The target is the small ribosomal subunit protein uS9c from Bryopsidales.

Target sequence: MNIYIGRRKKSIARVKLLTQYKKASIVINNLEYEKYFQFNIYQIDTLLKPFEILNINNLPNLQIKVSGGGLSVQSKACQLAIARFLQTQNSSYRQLLKPKDLLKQDSRNKERRKYGLKKARKAPQFSKR

Starting minibinder sequence: MSEAEELSEEFRETRRYQRKILRRLRKAGFPKIVEKAEEKLQKEYQETEEAIERLREEEEAAQ

In silico complex, binder last:
């Protein structure tokens, strides 16, 4: 059984393929990936980017164990591990997955921060209502 | 530039970026996750718009 590893800062992700007959799903630390990332679109987008690049609509059954860092960094570690897995599934995927787009996604960090709510709450009780 | 207007501009830019992400995911074939994320975001957008409006009213009252 092959395990594919991705690392980002303090996060390490280990991905393996499950050969079950259930509906295709990605499970992270025993949770469906959507719930693990709390439906945060930035982290879900990060996780699904390799499949988007390869035009894969039917997600494989993957089990991911990730540790270290926060959810944002963990999503990147998972992404890298998935990319390594996908490269072994089809030799042509290697060319498409070379990390040009994957490396660039953090260049706009300030646009990804949680918008305005924290700033609006600096004005005390008035701004919440 | 008032604090309310700064937050309003930042909110519009963030929302635009988030909507672009959702469009890409829908086009890539993940409409169910997009639908769930949109429901969550729409509630957050409504709350943010209300907070900005309250801040704007506070700024007007303080003049």
């Amino acid at each position: 059984m092959n395990i594919y590893i991705g690392r980002r800062k303090k996060s390490i992700a280990r991905v393996k393929l499950l050969t079950q007959y259930k509906k295709a799903s990605i499970v992270i630390n025993n949770l469906e990936y959507e719930k693990y990332f709390q439906f945060n679109i930035y982290q879900i987008d990060t996780l699904l980017k390799p499949f988007e690049i390869l035009n894969i609509n039917n997600l494989p059954n993957l089990q991911i164990k990730v540790s270290g860092g926060g959810l944002s960094v963990q999503s990147k570690a998972c992404q890298l591990a998935i990319a390594r897995f996908l490269q072994t599934q089809n030799s042509s995927y290697r060319q498409l997955l070379k990390p040009k787009d994957l490396l660039k996604q953090d260049s706009r960090n300030k646009e990804r921060r949680k918008y305005g709510l924290k700033k609006a709450r600096k004005a005390p009780q008035f701004s919440k209502r | 530039m008032s604090e309310a207007e700064e937050l309003s501009e930042e909110f519009r830019e963030t929302r635009r970026y988030q909507r672009k992400i959702l469009r890409r995911l829908r086009k890539a074939g993940f409409p169910k996750i997009v639908e769930k994320a949109e429901e969550k975001l729409q509630k957050e957008y409504q709350e943010t718009e209300e907070a900005i409006e309250r801040l704007r009213e506070e700024e007007e009252a303080a003049q």

All structures and binding outcomes described here come from computational prediction, not from measurement.

The F11L mutant changes Phe11, which lies in the binder's first helix and rests against target Tyr115. Predicted binding is unchanged, so the starting design remains the parent sequence, the best design so far and the basis for each comparison. The leucine leans on target Leu117 instead, and one hydrophobic contact apparently stands in for the other.

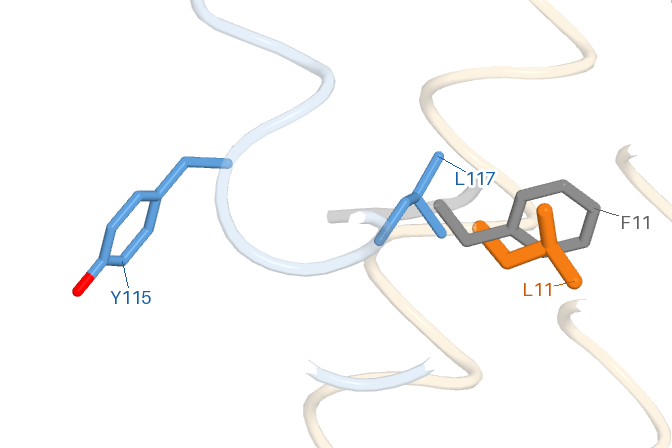
F11L with target Tyr115 and Leu117, showing the old side chain in gray, the new one in orange and target residues in blue. The close-ups each come from a single predicted structure, whose polar contacts are dashed; the discussion ignores those that don't recur across predictions.

L25F enlarges a first-helix leucine that only grazes target Asp45 and Leu48. The calculation strongly disfavors it, and the binder no longer has a reliable placement on the target. Light contact need not mean spare room, and the rigid ring is probably too bulky here.

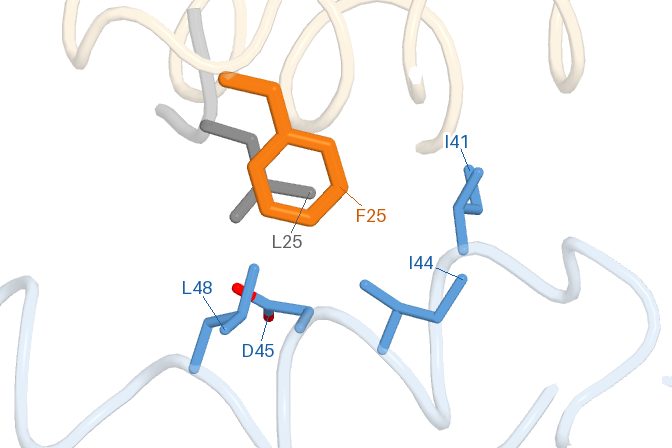
L25F with target Ile41, Ile44, Asp45 and Leu48.

Binder Arg24, in the first helix, forms salt bridges with target Asp45 and Glu52 while lying close to the positive Lys49. With R24K, the modelled interaction gets weaker. Lysine keeps both salt bridges, but the binder shifts, its Tyr17 gaining a hydrogen bond to target Asn109 and its Leu41 leaving target Ile41. Arginine's longer reach and broad guanidinium group may span the two acids in a way that charge alone cannot.

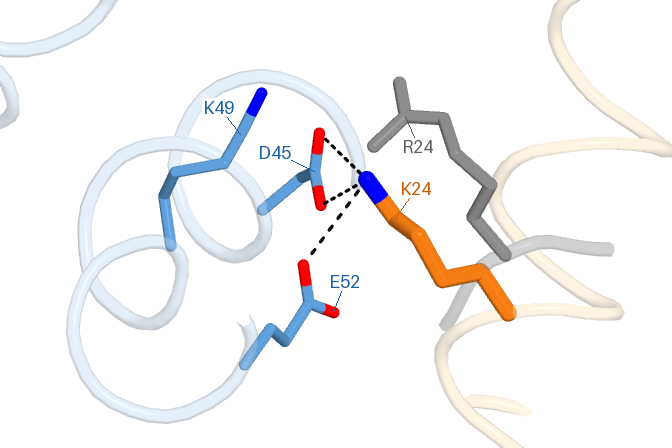
R24K with target Asp45, Lys49 and Glu52.

The I21W substitution replaces a first-helix isoleucine nestled against target Ile41, Tyr42 and Asp45. The predicted effect is strongly negative. No dependable binding arrangement emerges, most likely because the indole cannot fit where the two helical surfaces already meet closely.

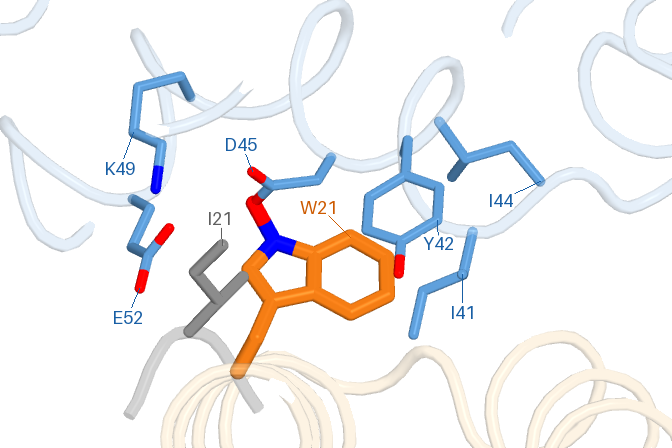
I21W with target Ile41, Tyr42, Asp45 and neighboring residues.

E58A shortens a glutamate late in the binder's second helix that lies against target Phe126. The calculation shows no real preference, and Glu58 stays. Alanine still touches Phe126, which suggests that the carboxylate adds little.

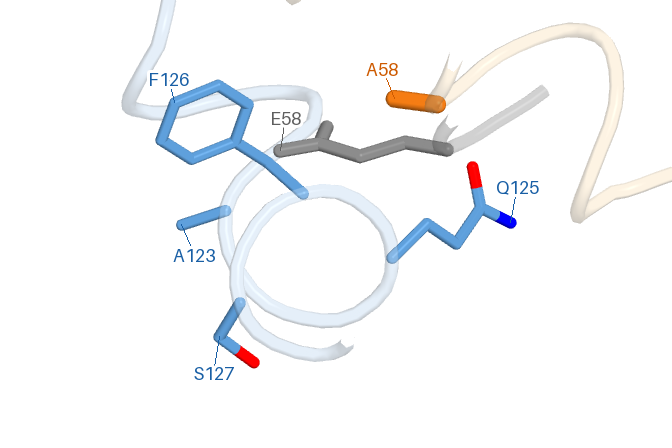
E58A with target Ala123, Gln125, Phe126 and Ser127.

Binder Ala51, also in the second helix, brushes target Ala120. In the A51Q mutant, predicted binding is about the same. The binder moves and the glutamine only skims target Lys118, so the longer polar side chain seems to find no useful partner.

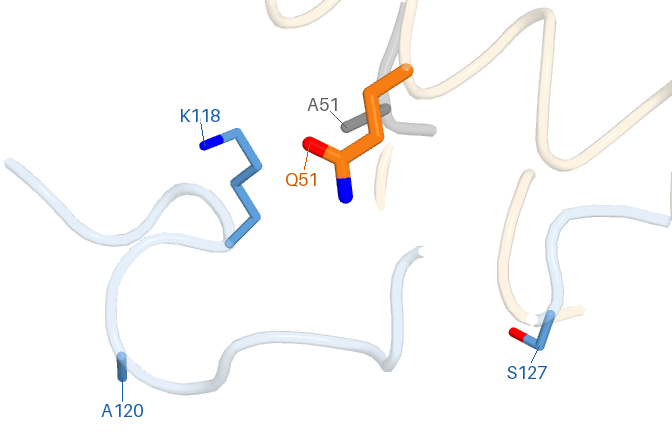
A51Q with target Lys118, Ala120 and Ser127.

A51L puts a hydrophobic side chain in place of the same alanine beside target Ala120. The predicted effect is neutral, and the parent sequence keeps its alanine. Leucine makes no lasting contact with the target, although a shift brings binder Leu7 and Glu10 against target Tyr115. Position 51 appears peripheral to the interface.

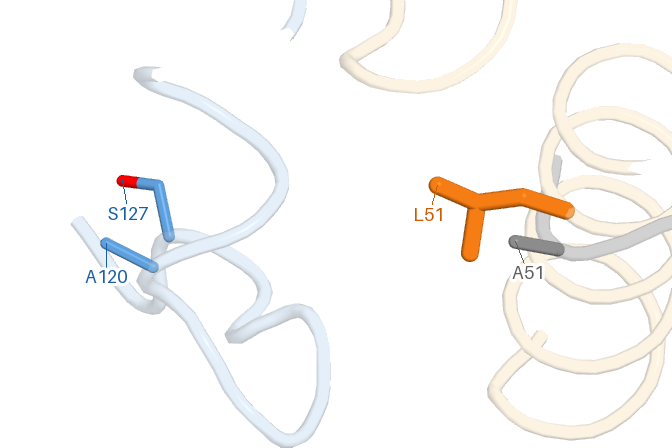
A51L with target Ala120 and Ser127.

The L41W mutant alters the binder's second-helix Leu41, which sits against the target's Ile41. The modelled interaction gets much weaker, and the binder's position becomes uncertain. Tryptophan may crowd the target or disturb the packing between the binder's own helices.

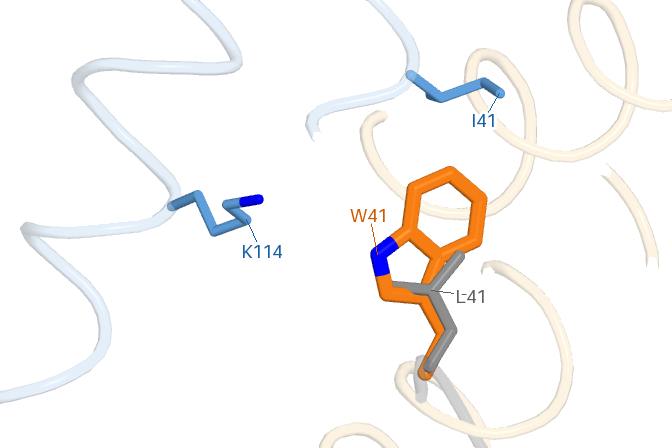
L41W with target Ile41 and Lys114.

Q18E adds a negative charge to the first helix, where Gln18 contacts target Ile41 and Tyr42 and hydrogen-bonds to the tyrosine. Predicted binding is improved, and this mutant becomes the parent sequence. Glutamate preserves the hydrogen bond and adds a salt bridge to target Lys114. Binder Glu44 also pairs with Lys114, while binder Glu47 and Thr48 engage target Arg121. An acid with glutamine's shape probably helps secure this basic stretch of the target while keeping hold of Tyr42.

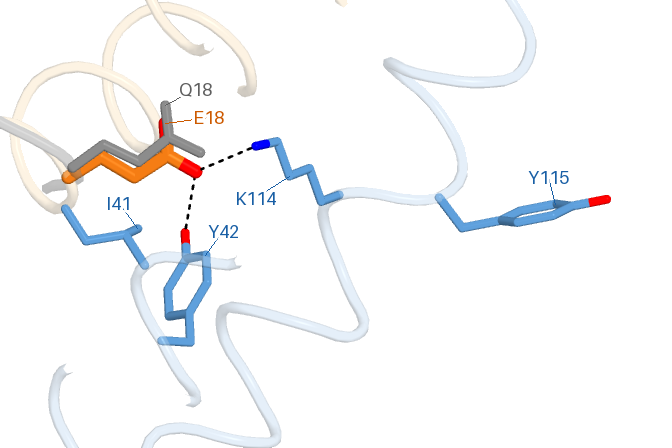
Q18E with target Ile41, Tyr42, Lys114 and Tyr115.

In the second helix, binder Lys40 donates a hydrogen bond to the backbone of target Gln38. K40R leaves the modelled interaction essentially as it was and is not carried forward. Arginine lies against target Phe39 instead, and binder Glu13 gains a salt bridge to target Arg113. These gains may simply offset the missing hydrogen bond.

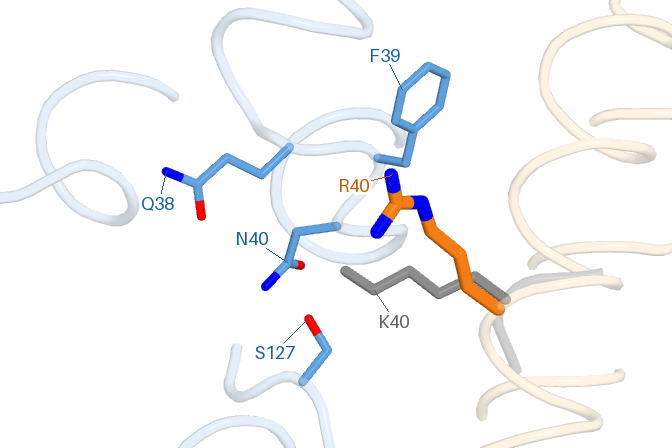
K40R with target Gln38, Phe39 and Asn40.

R24H places histidine where the binder's arginine bridges target Asp45 and Glu52. This substitution is disfavored by the calculation. Histidine touches and hydrogen-bonds to Glu52, but both salt bridges are gone, and binder Ala51 loses contact with target Ala120. Together with the lysine result, this suggests that the site needs arginine's geometry as well as its charge.

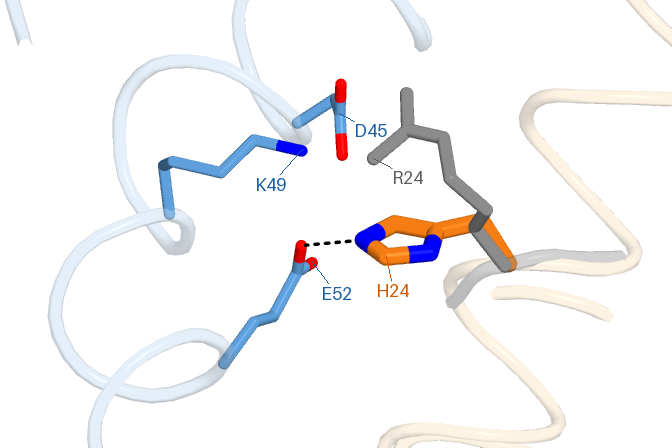
R24H with target Asp45, Lys49 and Glu52.

Binder Ala28, near the end of the first helix, rests on target Glu52. For A28P, predicted binding is sharply reduced. Proline makes only a glancing contact with target Asn57, and binder Glu47 parts from target Arg121. Lacking a backbone NH, proline likely distorts the helix as it approaches the connecting loop.

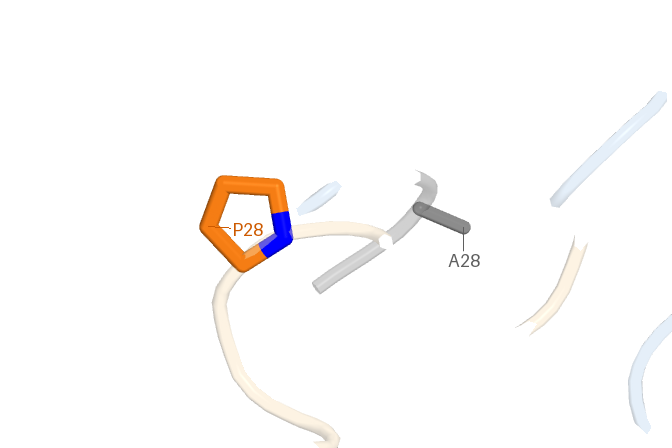
A28P, with the old binder laid onto the new pose and no target residue near enough to draw.

The E18D substitution removes one methylene from the binder glutamate that links target Tyr42 and Lys114. The predicted effect is negative. Aspartate contacts target Ile41 and Tyr42 and retains the hydrogen bond, but forms no salt bridge with Lys114, and binder Glu47 comes away from target Arg121. The shorter acid seems unable to reach both partners at once.

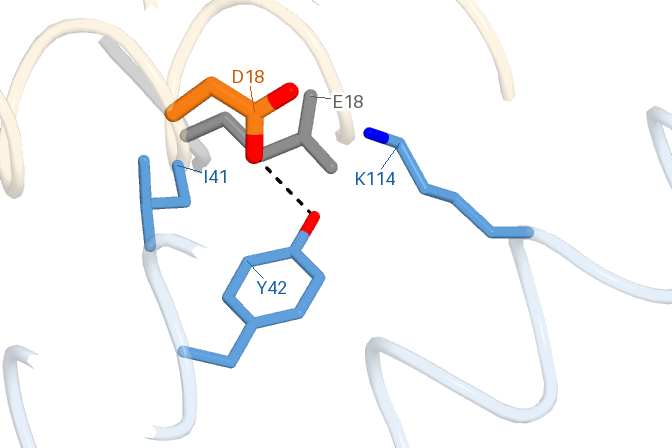
E18D with target Ile41, Tyr42 and Lys114.

F30L changes the phenylalanine in the binder's loop, which sits against target Leu48 and Leu59. The modelled interaction becomes far weaker. Leucine scarcely reaches target Tyr33 and Leu48, while binder Ala28 loses target Glu52 and binder Lys40 loses its hydrogen bond to target Gln38. New contacts farther away, including salt bridges to target Arg113 and Arg121, do not compensate. The larger ring probably anchors this end of the binder in a hydrophobic patch.

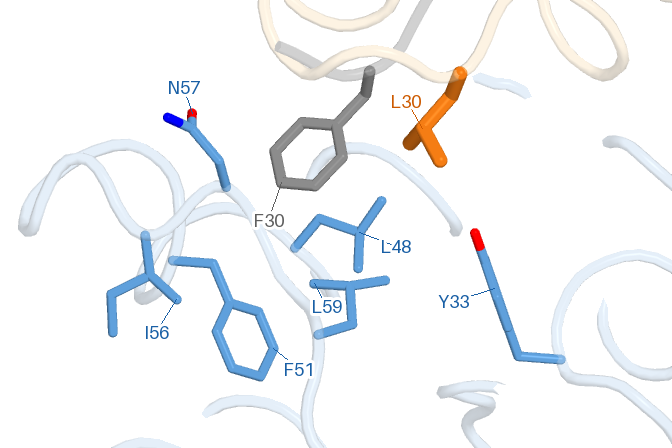
F30L with target Tyr33, Leu48, Leu59 and neighboring residues.

The A37L mutant enlarges a second-helix alanine that has no consistent contact with the target. It is strongly favored by the calculation and becomes the new parent sequence. Leucine settles against target Phe39, Ile41 and Ile44. Binder Lys40 adds packing and a backbone hydrogen bond with Phe39, and binder Glu13 pairs with target Arg113, although binder Ala51 leaves target Ala120. The likely explanation is that leucine fills a hydrophobic gap that alanine left open.

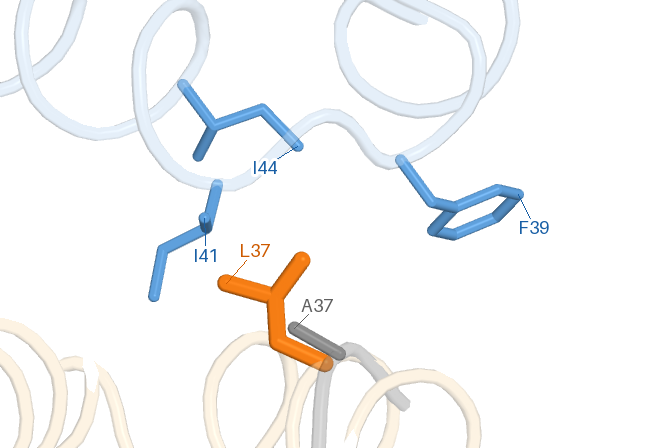
A37L with target Phe39, Ile41 and Ile44.

Binder Leu22, in the first helix, now lies against target Ile41. With L22W, predicted binding is greatly reduced. Tryptophan hardly contacts Ile41, and the only gain is some packing between binder Arg24 and target Glu52. The indole may be too large to take leucine's place, though the contacts alone do not account for so large a drop.

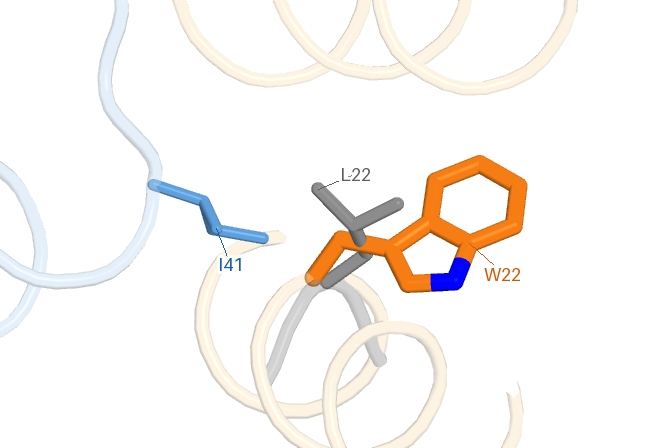
L22W with target Ile41.

L41I moves the branch point of binder Leu41, which in the current parent sequence only lightly touches target Ile41 and Lys114. The predicted effect is negligible, and leucine is retained. Isoleucine has no persistent contact with the target. Given the earlier tryptophan result, this position seems to contribute little directly while still limiting side-chain size.

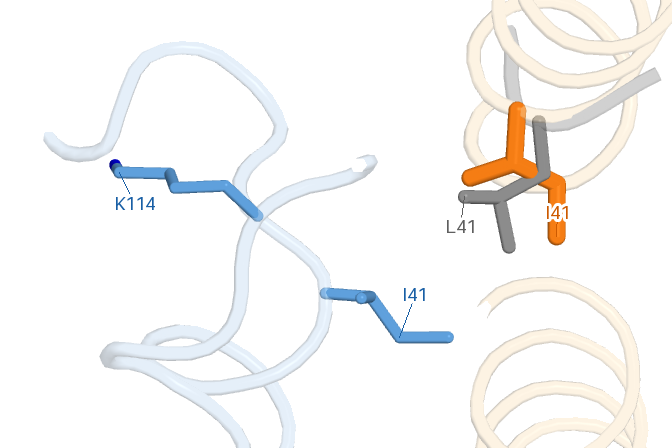
L41I with target Ile41 and Lys114.

The E18V substitution puts valine in place of the binder glutamate that touches target Ile41, hydrogen-bonds to Tyr42 and pairs with Lys114. The calculation heavily disfavors it. Valine only brushes Ile41 and Tyr42, and the binder shifts, pulling its Leu37 off target Ile44 and breaking Lys40's hydrogen bonds to the target backbone. Glutamine and aspartate at least kept the bond to Tyr42, whereas valine supplies neither polar interaction, which probably explains the size of the loss.

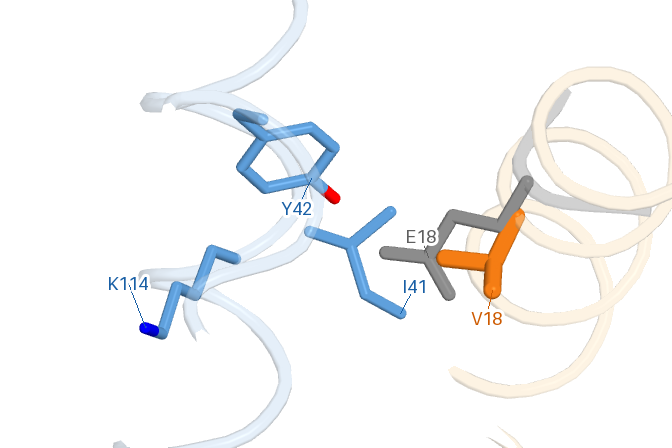
E18V with target Ile41, Tyr42 and Lys114.

The best design overall carries Q18E and A37L. Its predicted binding is much stronger than that of the starting design, and its interface is modelled with confidence.

Final sequence: MSEAEELSEEFRETRRYERKILRRLRKAGFPKIVEKLEEKLQKEYQETEEAIERLREEEEAAQ

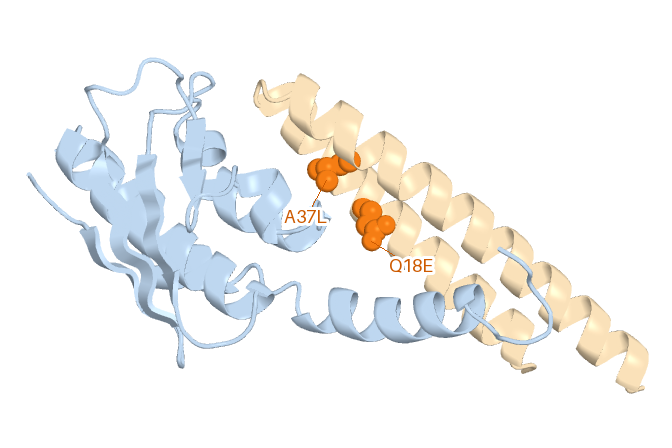
The whole final complex, with the target in pale blue, the binder in pale orange and the side chains that differ from the start as orange spheres.

The predictions favor a binder that covers the target's hydrophobic surface with closely fitting side chains. Leucine at binder position 37 meets target Phe39, Ile41 and Ile44, and phenylalanine at 30 covers target Leu48 and Leu59. Aliphatic residues at binder positions 21, 22 and 25 complete the packing around target Ile41, Tyr42 and Leu48.

At the polar sites, the calculation prefers the right reach as well as the right charge. Glutamate at binder position 18 joins target Tyr42 and Lys114, and arginine at 24 spans target Asp45 and Glu52. Binder Glu13, Glu44 and Glu47 also pair with target Arg113, Lys114 and Arg121, respectively, although their individual contributions are untested.

Binder positions 11, 40, 51 and 58 tolerate the substitutions tried, as 41 does isoleucine, with no predicted gain. The calculation argues against tryptophan at 21, 22 or 41, phenylalanine at 25, proline at 28, and shorter side chains at 18, 24 or 30. It favors added bulk where a small residue faces an unfilled hydrophobic patch, as at position 37.